Q: The target is a bacterial XRE family transcriptional regulator, with this sequence: MSEAPSPVKAARGRAGLRQADLAAAVGVSRQTVVSMERGDYAPSVHLAIRIARALDSSVEELFPLPEEQ

The starting antibody Fv, numbered sequentially along its heavy (H:) and light (L:) chains, is: VH: QVQLLESGGKLVKPGGSLRLSCAASGFTFSSFRMIWIRQAPGKGLEWISYISRSGILIIYADSLMGRFTISRDNAKNSLYLQMNSLRTEDTAVYYCARTMEDSPGIRISIYALEHWGQGTLVTVSS VL: DIVMTQSPLSLPVTPGEPASISCRSSQSLLYLNGYNKLEWYLQKPGQSPQLLIYLASLRASGVPDRFSGSGSGTDFTLKISRVEAEDAGVYYCMQSHLMPHTFGGGTKVEIK

In silico complex, binder last:
Amino acid sequence: MSEAPSPVKAARGRAGLRQADLAAAVGVSRQTVVSMERGDYAPSVHLAIRIARALDSSVEELFPLPEEQ
Amino acid sequence: QVQLLESGGKLVKPGGSLRLSCAASGFTFSSFRMIWIRQAPGKGLEWISYISRSGILIIYADSLMGRFTISRDNAKNSLYLQMNSLRTEDTAVYYCARTMEDSPGIRISIYALEHWGQGTLVTVSS
Amino acid sequence: DIVMTQSPLSLPVTPGEPASISCRSSQSLLYLNGYNKLEWYLQKPGQSPQLLIYLASLRASGVPDRFSGSGSGTDFTLKISRVEAEDAGVYYCMQSHLMPHTFGGGTKVEIK
Repeated sequence: MSEAPSPVKAARGRAGLRQADLAAAVGVSRQTVVSMERGDYAPSVHLAIRIARALDSSVEELFPLPEEQ
Repeated sequence: QVQLLESGGKLVKPGGSLRLSCAASGFTFSSFRMIWIRQAPGKGLEWISYISRSGILIIYADSLMGRFTISRDNAKNSLYLQMNSLRTEDTAVYYCARTMEDSPGIRISIYALEHWGQGTLVTVSS
Repeated sequence: DIVMTQSPLSLPVTPGEPASISCRSSQSLLYLNGYNKLEWYLQKPGQSPQLLIYLASLRASGVPDRFSGSGSGTDFTLKISRVEAEDAGVYYCMQSHLMPHTFGGGTKVEIK
């Protein structure tokens, strides 16, 4: 079964952006974007907002709470 | 009725600077991505710069070599292009363009340029 | 950057006859959701460009149905089923799949 991309990776892909482009726009390293897209890094609230604005998205869409119920 | 009006194009000498403006009306400016395109006389269209709704994401064509800066003022419904270190090769009509609305059910970002201004001519010559 | 190549460079047409313009990209424009991020524009003499087709095959508002777009991946075609005199101008494809976006070189349609 193939893995669906993380919401951040999907939104970056829809925008046609390289990881380095997103990283530069929000002031983090490319590796931070890589880690975030793998699910290994949870951004601060302010960084999440900047990412959402860069991608014309919302924090809730990009960083949803885990599905549980 | 969506309107985009570029201004500021004029004759400048090589090495000079010039700021272009694009005044927007008839739509909620802050809700749309904006793009500058240029066209040298007798030549094709060249995409030059993109700015996101918030202004946080900015992308330039590689050919600009860091000489141009796009910005927007959402409170004034205005898009700007600051051009520095101008060269004769920058002689062109400069258009601002607004993207189409995204399609809500498809979850796709649409970058089709639905509305274009009339253009403003920049001439770079001794 | 994705290179866009249009052919032919010039296309003389008799009114009422069909026309076909080709656009080829150096990389696939097909996104994961099944849409191709390819646009067509027409620039009539002395005018700003106008959008004709988006997502490879969808007509923009107000565009006559004699214009149709097709293709997927790297090969795309704009067809005009019956050319009218007002269709003269330069046609450009543009990819919006990867930033920076890039235009093709243009195809000039002339009325004979």

A: All structures and binding outcomes here are computed, and none comes from an experiment.

Q: With the starting design as the template, is any binding penalty predicted from H:I56->Y?

A: Yes, a penalty. In CDR-H2, H:I56 rests against the target's helical R53 and A54. Tyrosine keeps both and reaches R50, while H:Y111 gains a hydrogen bond to the A15 backbone. However, two hydrogen bonds disappear: one from the H:R53 backbone to target D56, and one from H:S54 to the backbone of target R53. The ring probably nudges the loop out of position.

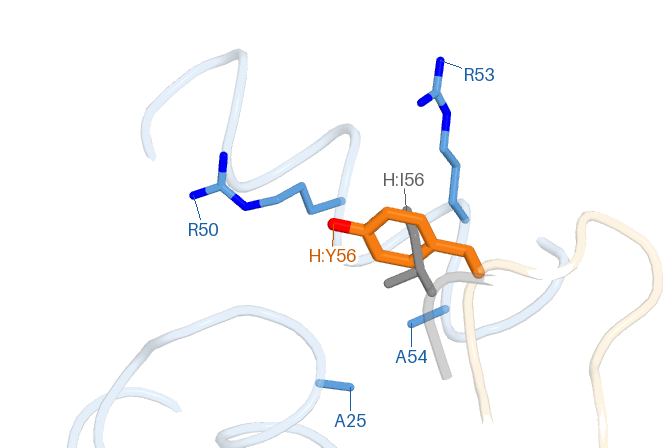
H:I56->Y beside target R50, R53 and A54, with the old side chain gray, the new one orange and target residues blue. Dashes in these pictures mark polar contacts in a single prediction; the description keeps to bonds found in a majority of the models.

Q: Is the H:R53->G variant predicted to bind worse than the template?

A: Yes, it is worse. H:R53 lies against target D56 and hydrogen-bonds to it through the backbone. Glycine makes no lasting contact, and the neighbouring H:S54 bond goes too. Removing the side chain likely costs packing and loosens CDR-H2.

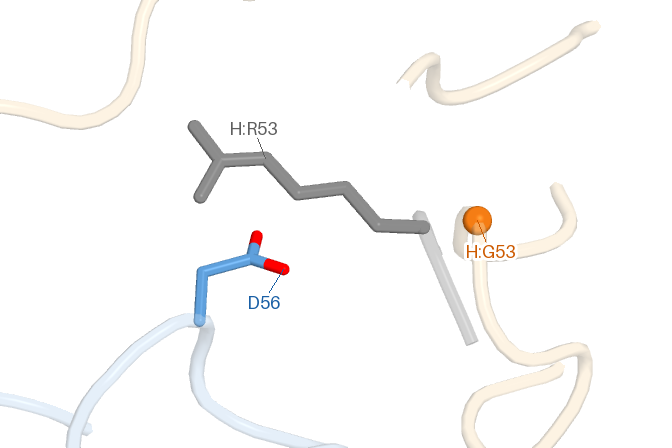
H:R53->G with target D56.

Q: Is complex formation favoured or disfavoured by H:I56->F?

A: Disfavoured, in the predictions. Phenylalanine keeps isoleucine's contact with target R53 but leaves A54. H:R53 gains a salt bridge to D56 and H:Y111 bonds to the A15 backbone, yet the same two CDR-H2 hydrogen bonds break as with tyrosine. That points to the aromatic ring as the shared problem.

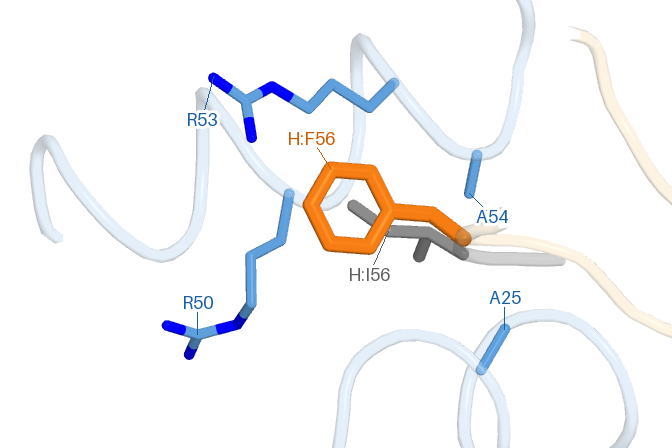
H:I56->F with target R50, R53 and A54.

Q: If the template acquires L:L98->N, which way would predicted binding move?

A: Probably nowhere. In CDR-L3, L:L98 leans on target R18, whereas asparagine only grazes G16. The backbone hydrogen bond from L:M99 to R18 also goes, so these R18 contacts seem dispensable.

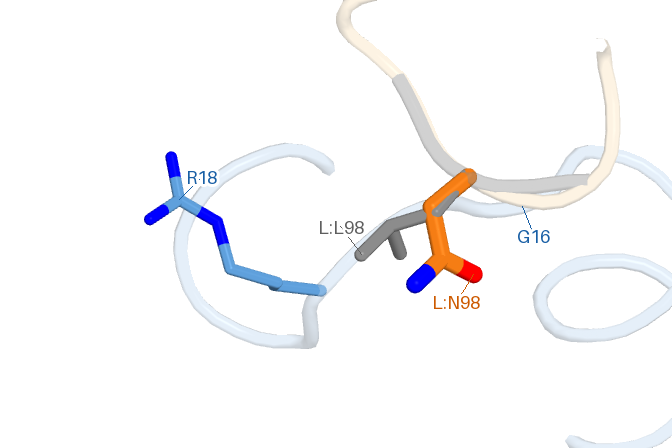
L:L98->N with target G16 and R18.

Q: Does H:S54->Q do anything to binding?

A: Yes, it is predicted to weaken it. The short serine hydrogen-bonds to the backbone of target R53, while glutamine merely lies against that residue. Its polar end probably sits too far out to make the same bond.

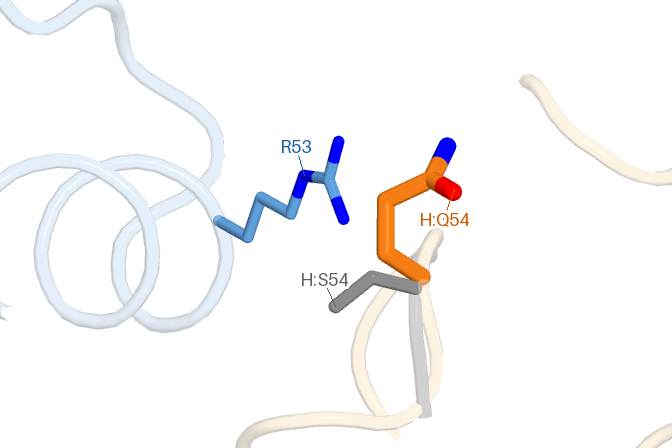
H:S54->Q with target R53.

Q: Say we build in L:L98->V. Gain, loss or no real change?

A: No real change is predicted. Like asparagine, valine gives up the R18 packing and the L:M99 bond to R18, and only brushes G16. Polar and nonpolar side chains of this size both appear tolerated.

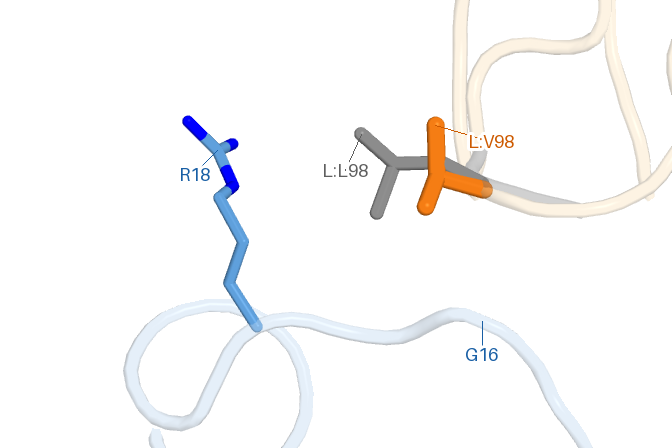
L:L98->V with target G16 and R18.

Q: Any binding penalty from H:L57->D?

A: Yes, a large predicted penalty. H:L57 in CDR-H2 nestles against target L17 and A54, a nonpolar patch. With aspartate, no reliable bound arrangement emerges, so there are no new contacts to read. A charge plausibly suits that patch badly, especially with target D21 nearby.

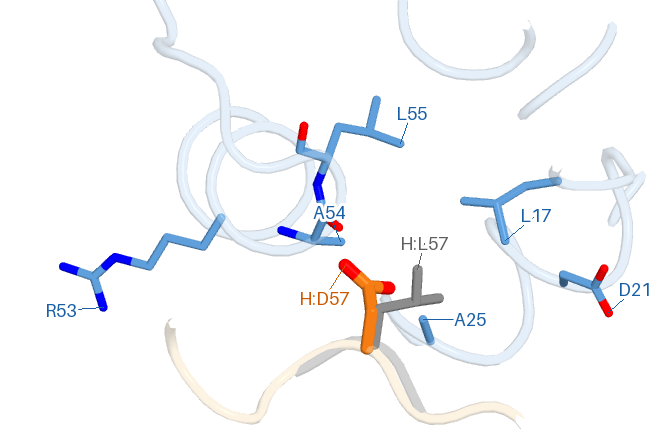
H:L57->D laid onto the template's pose, with target L17, D21, A25 and A54.

Q: Is the H:L57->S variant worse at binding than the template?

A: Yes, far worse by prediction, and again the placement of the antibody is uncertain. Serine is uncharged, so charge cannot be the whole story here. Losing leucine's nonpolar bulk against L17 and A54 seems damaging in itself.

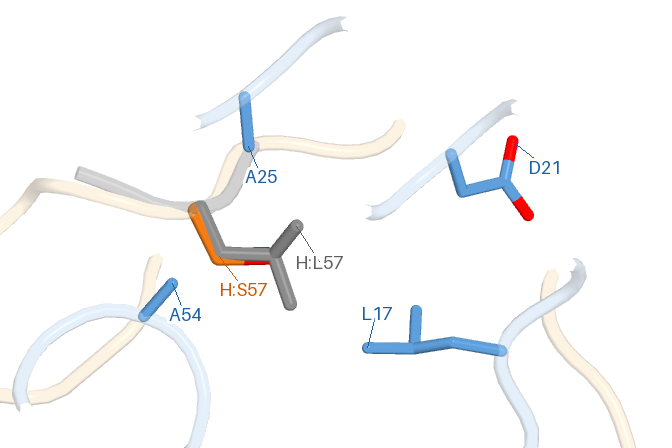
H:L57->S overlaid on the template's pose, with target L17, D21, A25 and A54.

Q: Does H:S54->T favour or disfavour the complex?

A: It is predicted to disfavour it. Threonine retains a hydroxyl but loses serine's bond to the target R53 backbone, hardly meeting that residue. H:R53 also trades its packing and backbone bond with D56 for a salt bridge. Even one extra methyl group appears to disturb this part of the loop.

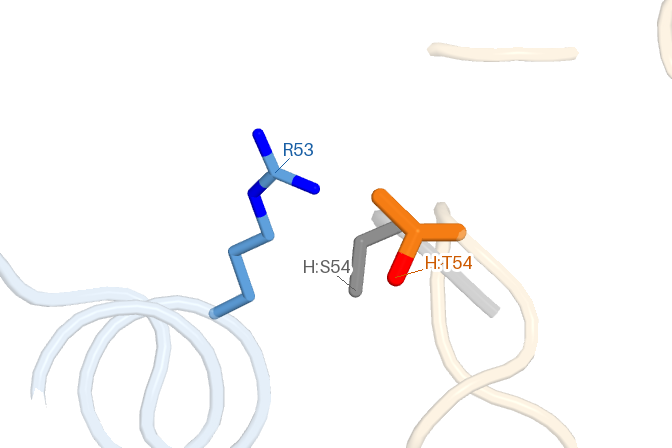
H:S54->T with target R53.

Q: Suppose the template takes on H:L57->E. Where would binding go?

A: Sharply downward, the predictions say, with no trustworthy bound structure. Glutamate has more reach than aspartate, but it would still put a carboxylate where leucine covers L17 and A54.

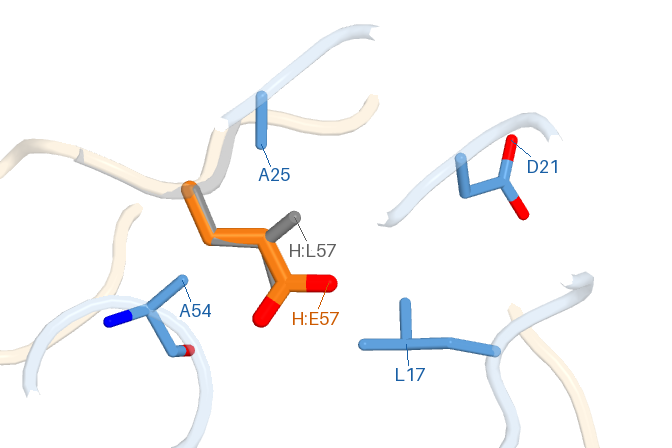
H:L57->E placed on the template's pose, with target L17, D21, A25 and A54.

Q: Does H:L57->I affect binding at all?

A: Yes, it greatly weakens predicted binding. Isoleucine still touches L17 and A54 and adds A25. But H:S54 loses its hydrogen bond, and H:R53 loses its packing and backbone bond with D56. A new H:R53 salt bridge to D56 and an H:Y111 bond to the A15 backbone do not compensate. Branching next to the backbone may shift the loop, suggesting that leucine's shape matters as well as its greasiness.

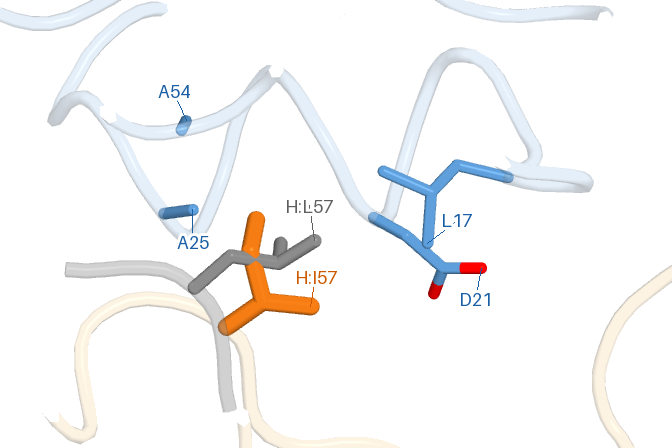
H:L57->I with target L17, D21, A25 and A54.

Q: Say we introduce H:R53->Y. Gain, loss or no real change?

A: A large predicted loss. Arginine's packing and backbone bond with target D56 give way to glancing contacts with D56 and target R53. Alongside the glycine result, this suggests that bulk alone cannot replace a flexible, positive side chain beside the aspartate.

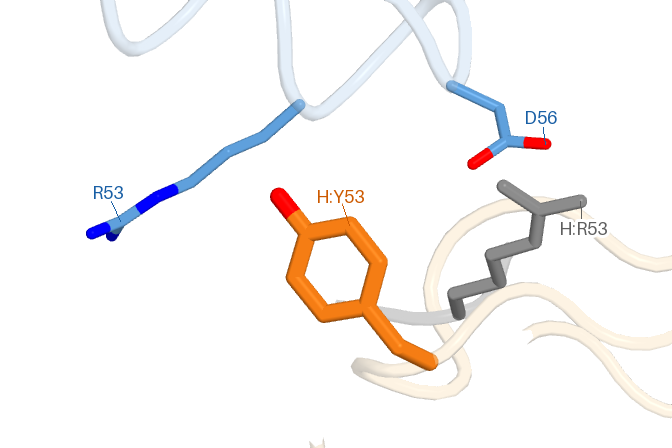
H:R53->Y with target R53 and D56.

Q: Does H:Y111->L carry a binding penalty?

A: None is predicted, and no bonus either. This CDR-H3 tyrosine rests on target A15, which leucine scarcely reaches. That packing apparently contributes little.

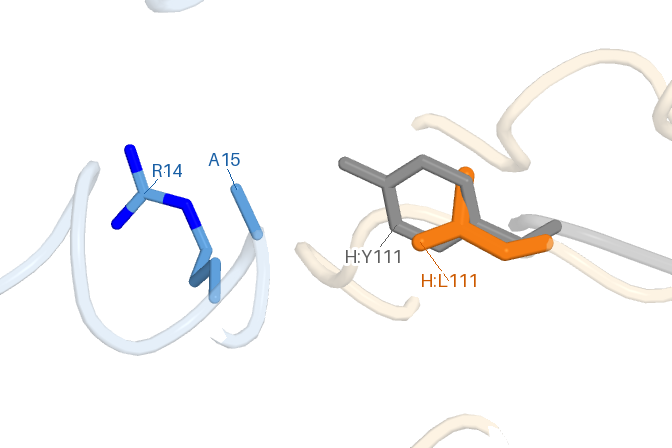
H:Y111->L with target R14 and A15.

Q: Is the L:L98->F variant a worse binder than the template?

A: No, it is predicted to be better, and it becomes the template. Like asparagine and valine, phenylalanine drops the R18 packing and the L:M99 bond to R18, and only skims G16. This time, though, H:Y50 gains a hydrogen bond to target D56. The ring may help seat the antibody, but its own contacts do not explain the improvement.

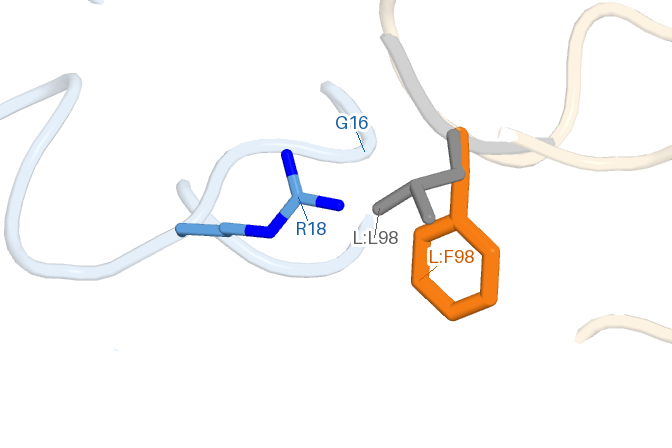
L:L98->F with target G16 and R18.

Q: Is complex formation favoured or disfavoured by H:I56->T?

A: Strongly disfavoured, as modelled. Threonine touches target R53 and A54 just as isoleucine does, but neighbouring H:L57 loses the contact it has with A25 in this template. A smaller, more polar side chain probably covers the surface less well. Given the aromatic variants, the position seems to need a medium-sized aliphatic residue.

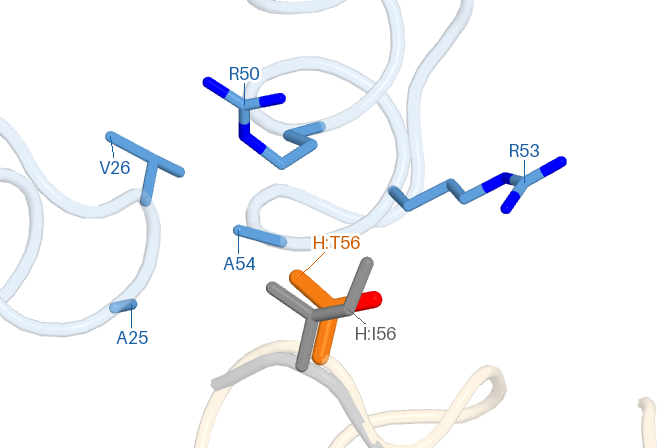
H:I56->T with target A25, R53 and A54.

Q: If the template acquires L:Y31->E, which direction would binding move?

A: Upward, by prediction, and the edit is carried forward. In CDR-L1, tyrosine lies against target R14, while glutamate makes only marginal contact with it. No salt bridge appears, so the contacts leave the gain unexplained, though longer-range attraction to the positive arginine is plausible.

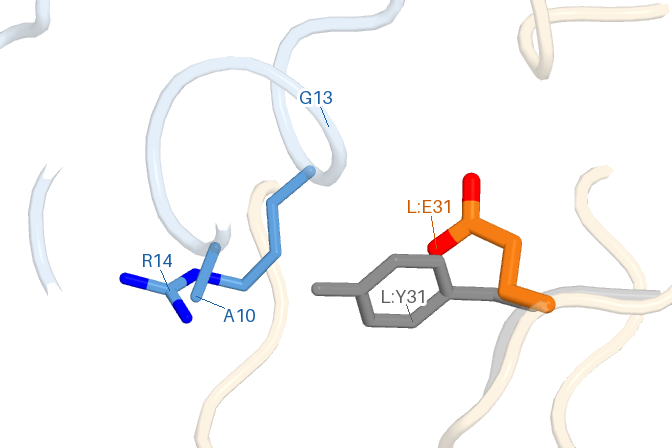
L:Y31->E with target A10, G13 and R14.

Q: Does H:S52->N do anything to binding?

A: Yes, it strengthens predicted binding and joins the template. This CDR-H2 serine is only just in reach of target R53, A54 and D56. Asparagine hydrogen-bonds to the backbones of R53 and A54, and both bonds to and presses against D56. H:L57 loses its A25 contact, evidently an affordable cost here. The longer amide seems well suited to the exposed backbone where the target's helix gives way to a loop.

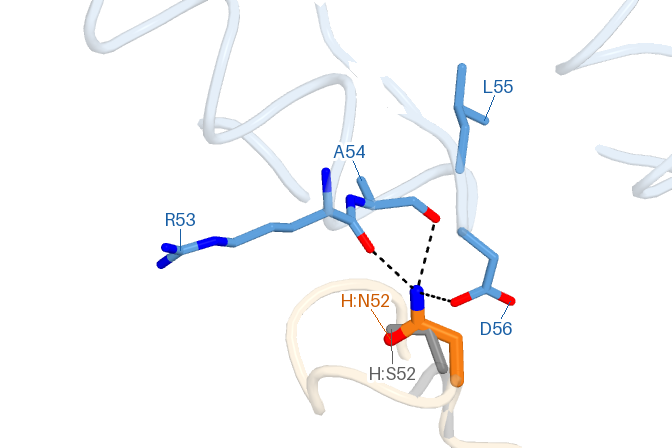
H:S52->N with target R53, A54, L55 and D56.

Q: Say we engineer in H:I108->D. Gain, loss or no real change?

A: No real change in predicted binding, so the template stays. In CDR-H3, isoleucine barely meets target R14, whereas aspartate settles against it. Next door, H:R107 escapes its like-charge approach to R14 but loses its salt bridge to target E61. These effects may cancel.

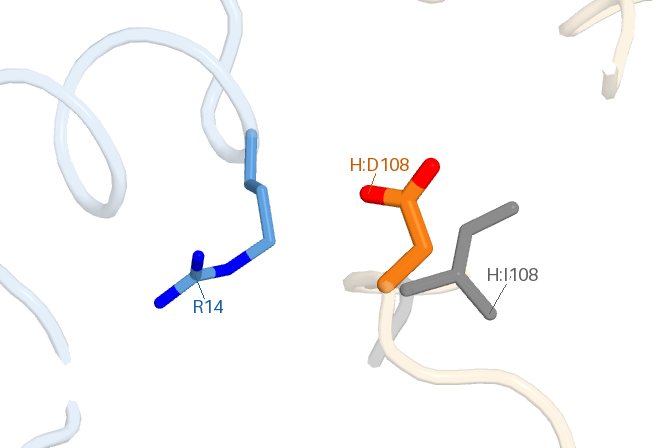
H:I108->D with target R14.

Q: Which design comes out best overall?

A: The one combining L:L98->F, L:Y31->E and H:S52->N. It is predicted to bind far better than the start, with a confidently modelled interface. Its sequence is: VH: QVQLLESGGKLVKPGGSLRLSCAASGFTFSSFRMIWIRQAPGKGLEWISYINRSGILIIYADSLMGRFTISRDNAKNSLYLQMNSLRTEDTAVYYCARTMEDSPGIRISIYALEHWGQGTLVTVSS VL: DIVMTQSPLSLPVTPGEPASISCRSSQSLLELNGYNKLEWYLQKPGQSPQLLIYLASLRASGVPDRFSGSGSGTDFTLKISRVEAEDAGVYYCMQSHFMPHTFGGGTKVEIK

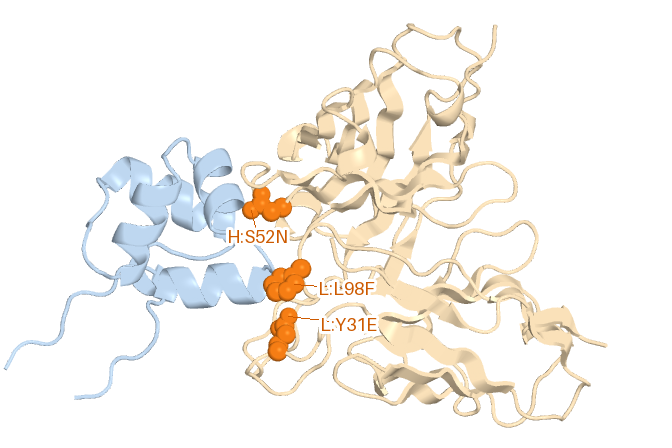
The whole final complex, with the target pale blue, the binder pale orange and side chains that differ from the start as orange spheres.

Q: What does this target want from a binder?

A: The predictions favour a closely fitted CDR-H2 over target R53, A54 and D56. That means an amide at H:N52 and a small hydroxyl at H:S54 to bond with the target backbone, plus arginine at H:R53 beside D56, which also forms a salt bridge with H:R33. The adjoining nonpolar patch of L17, A25 and A54 suits isoleucine at H:I56 and leucine at H:L57, with H:I59 also covering L17.

On the light chain, they favour an aromatic L:F98, which rests on G16 in the final complex, and an acidic L:E31 near R14. L:K37 and L:M99 supply hydrogen bonds to the backbones of R14 and G16, though neither is tested by an edit. H:I108 and H:Y111 each tolerate the one replacement tried.

The predictions argue against polar residues or even isoleucine in place of H:L57, rings or threonine at H:I56, anything larger at H:S54, and glycine or tyrosine at H:R53. Extra contacts are not favoured when they come at the cost of the CDR-H2 hydrogen bonds.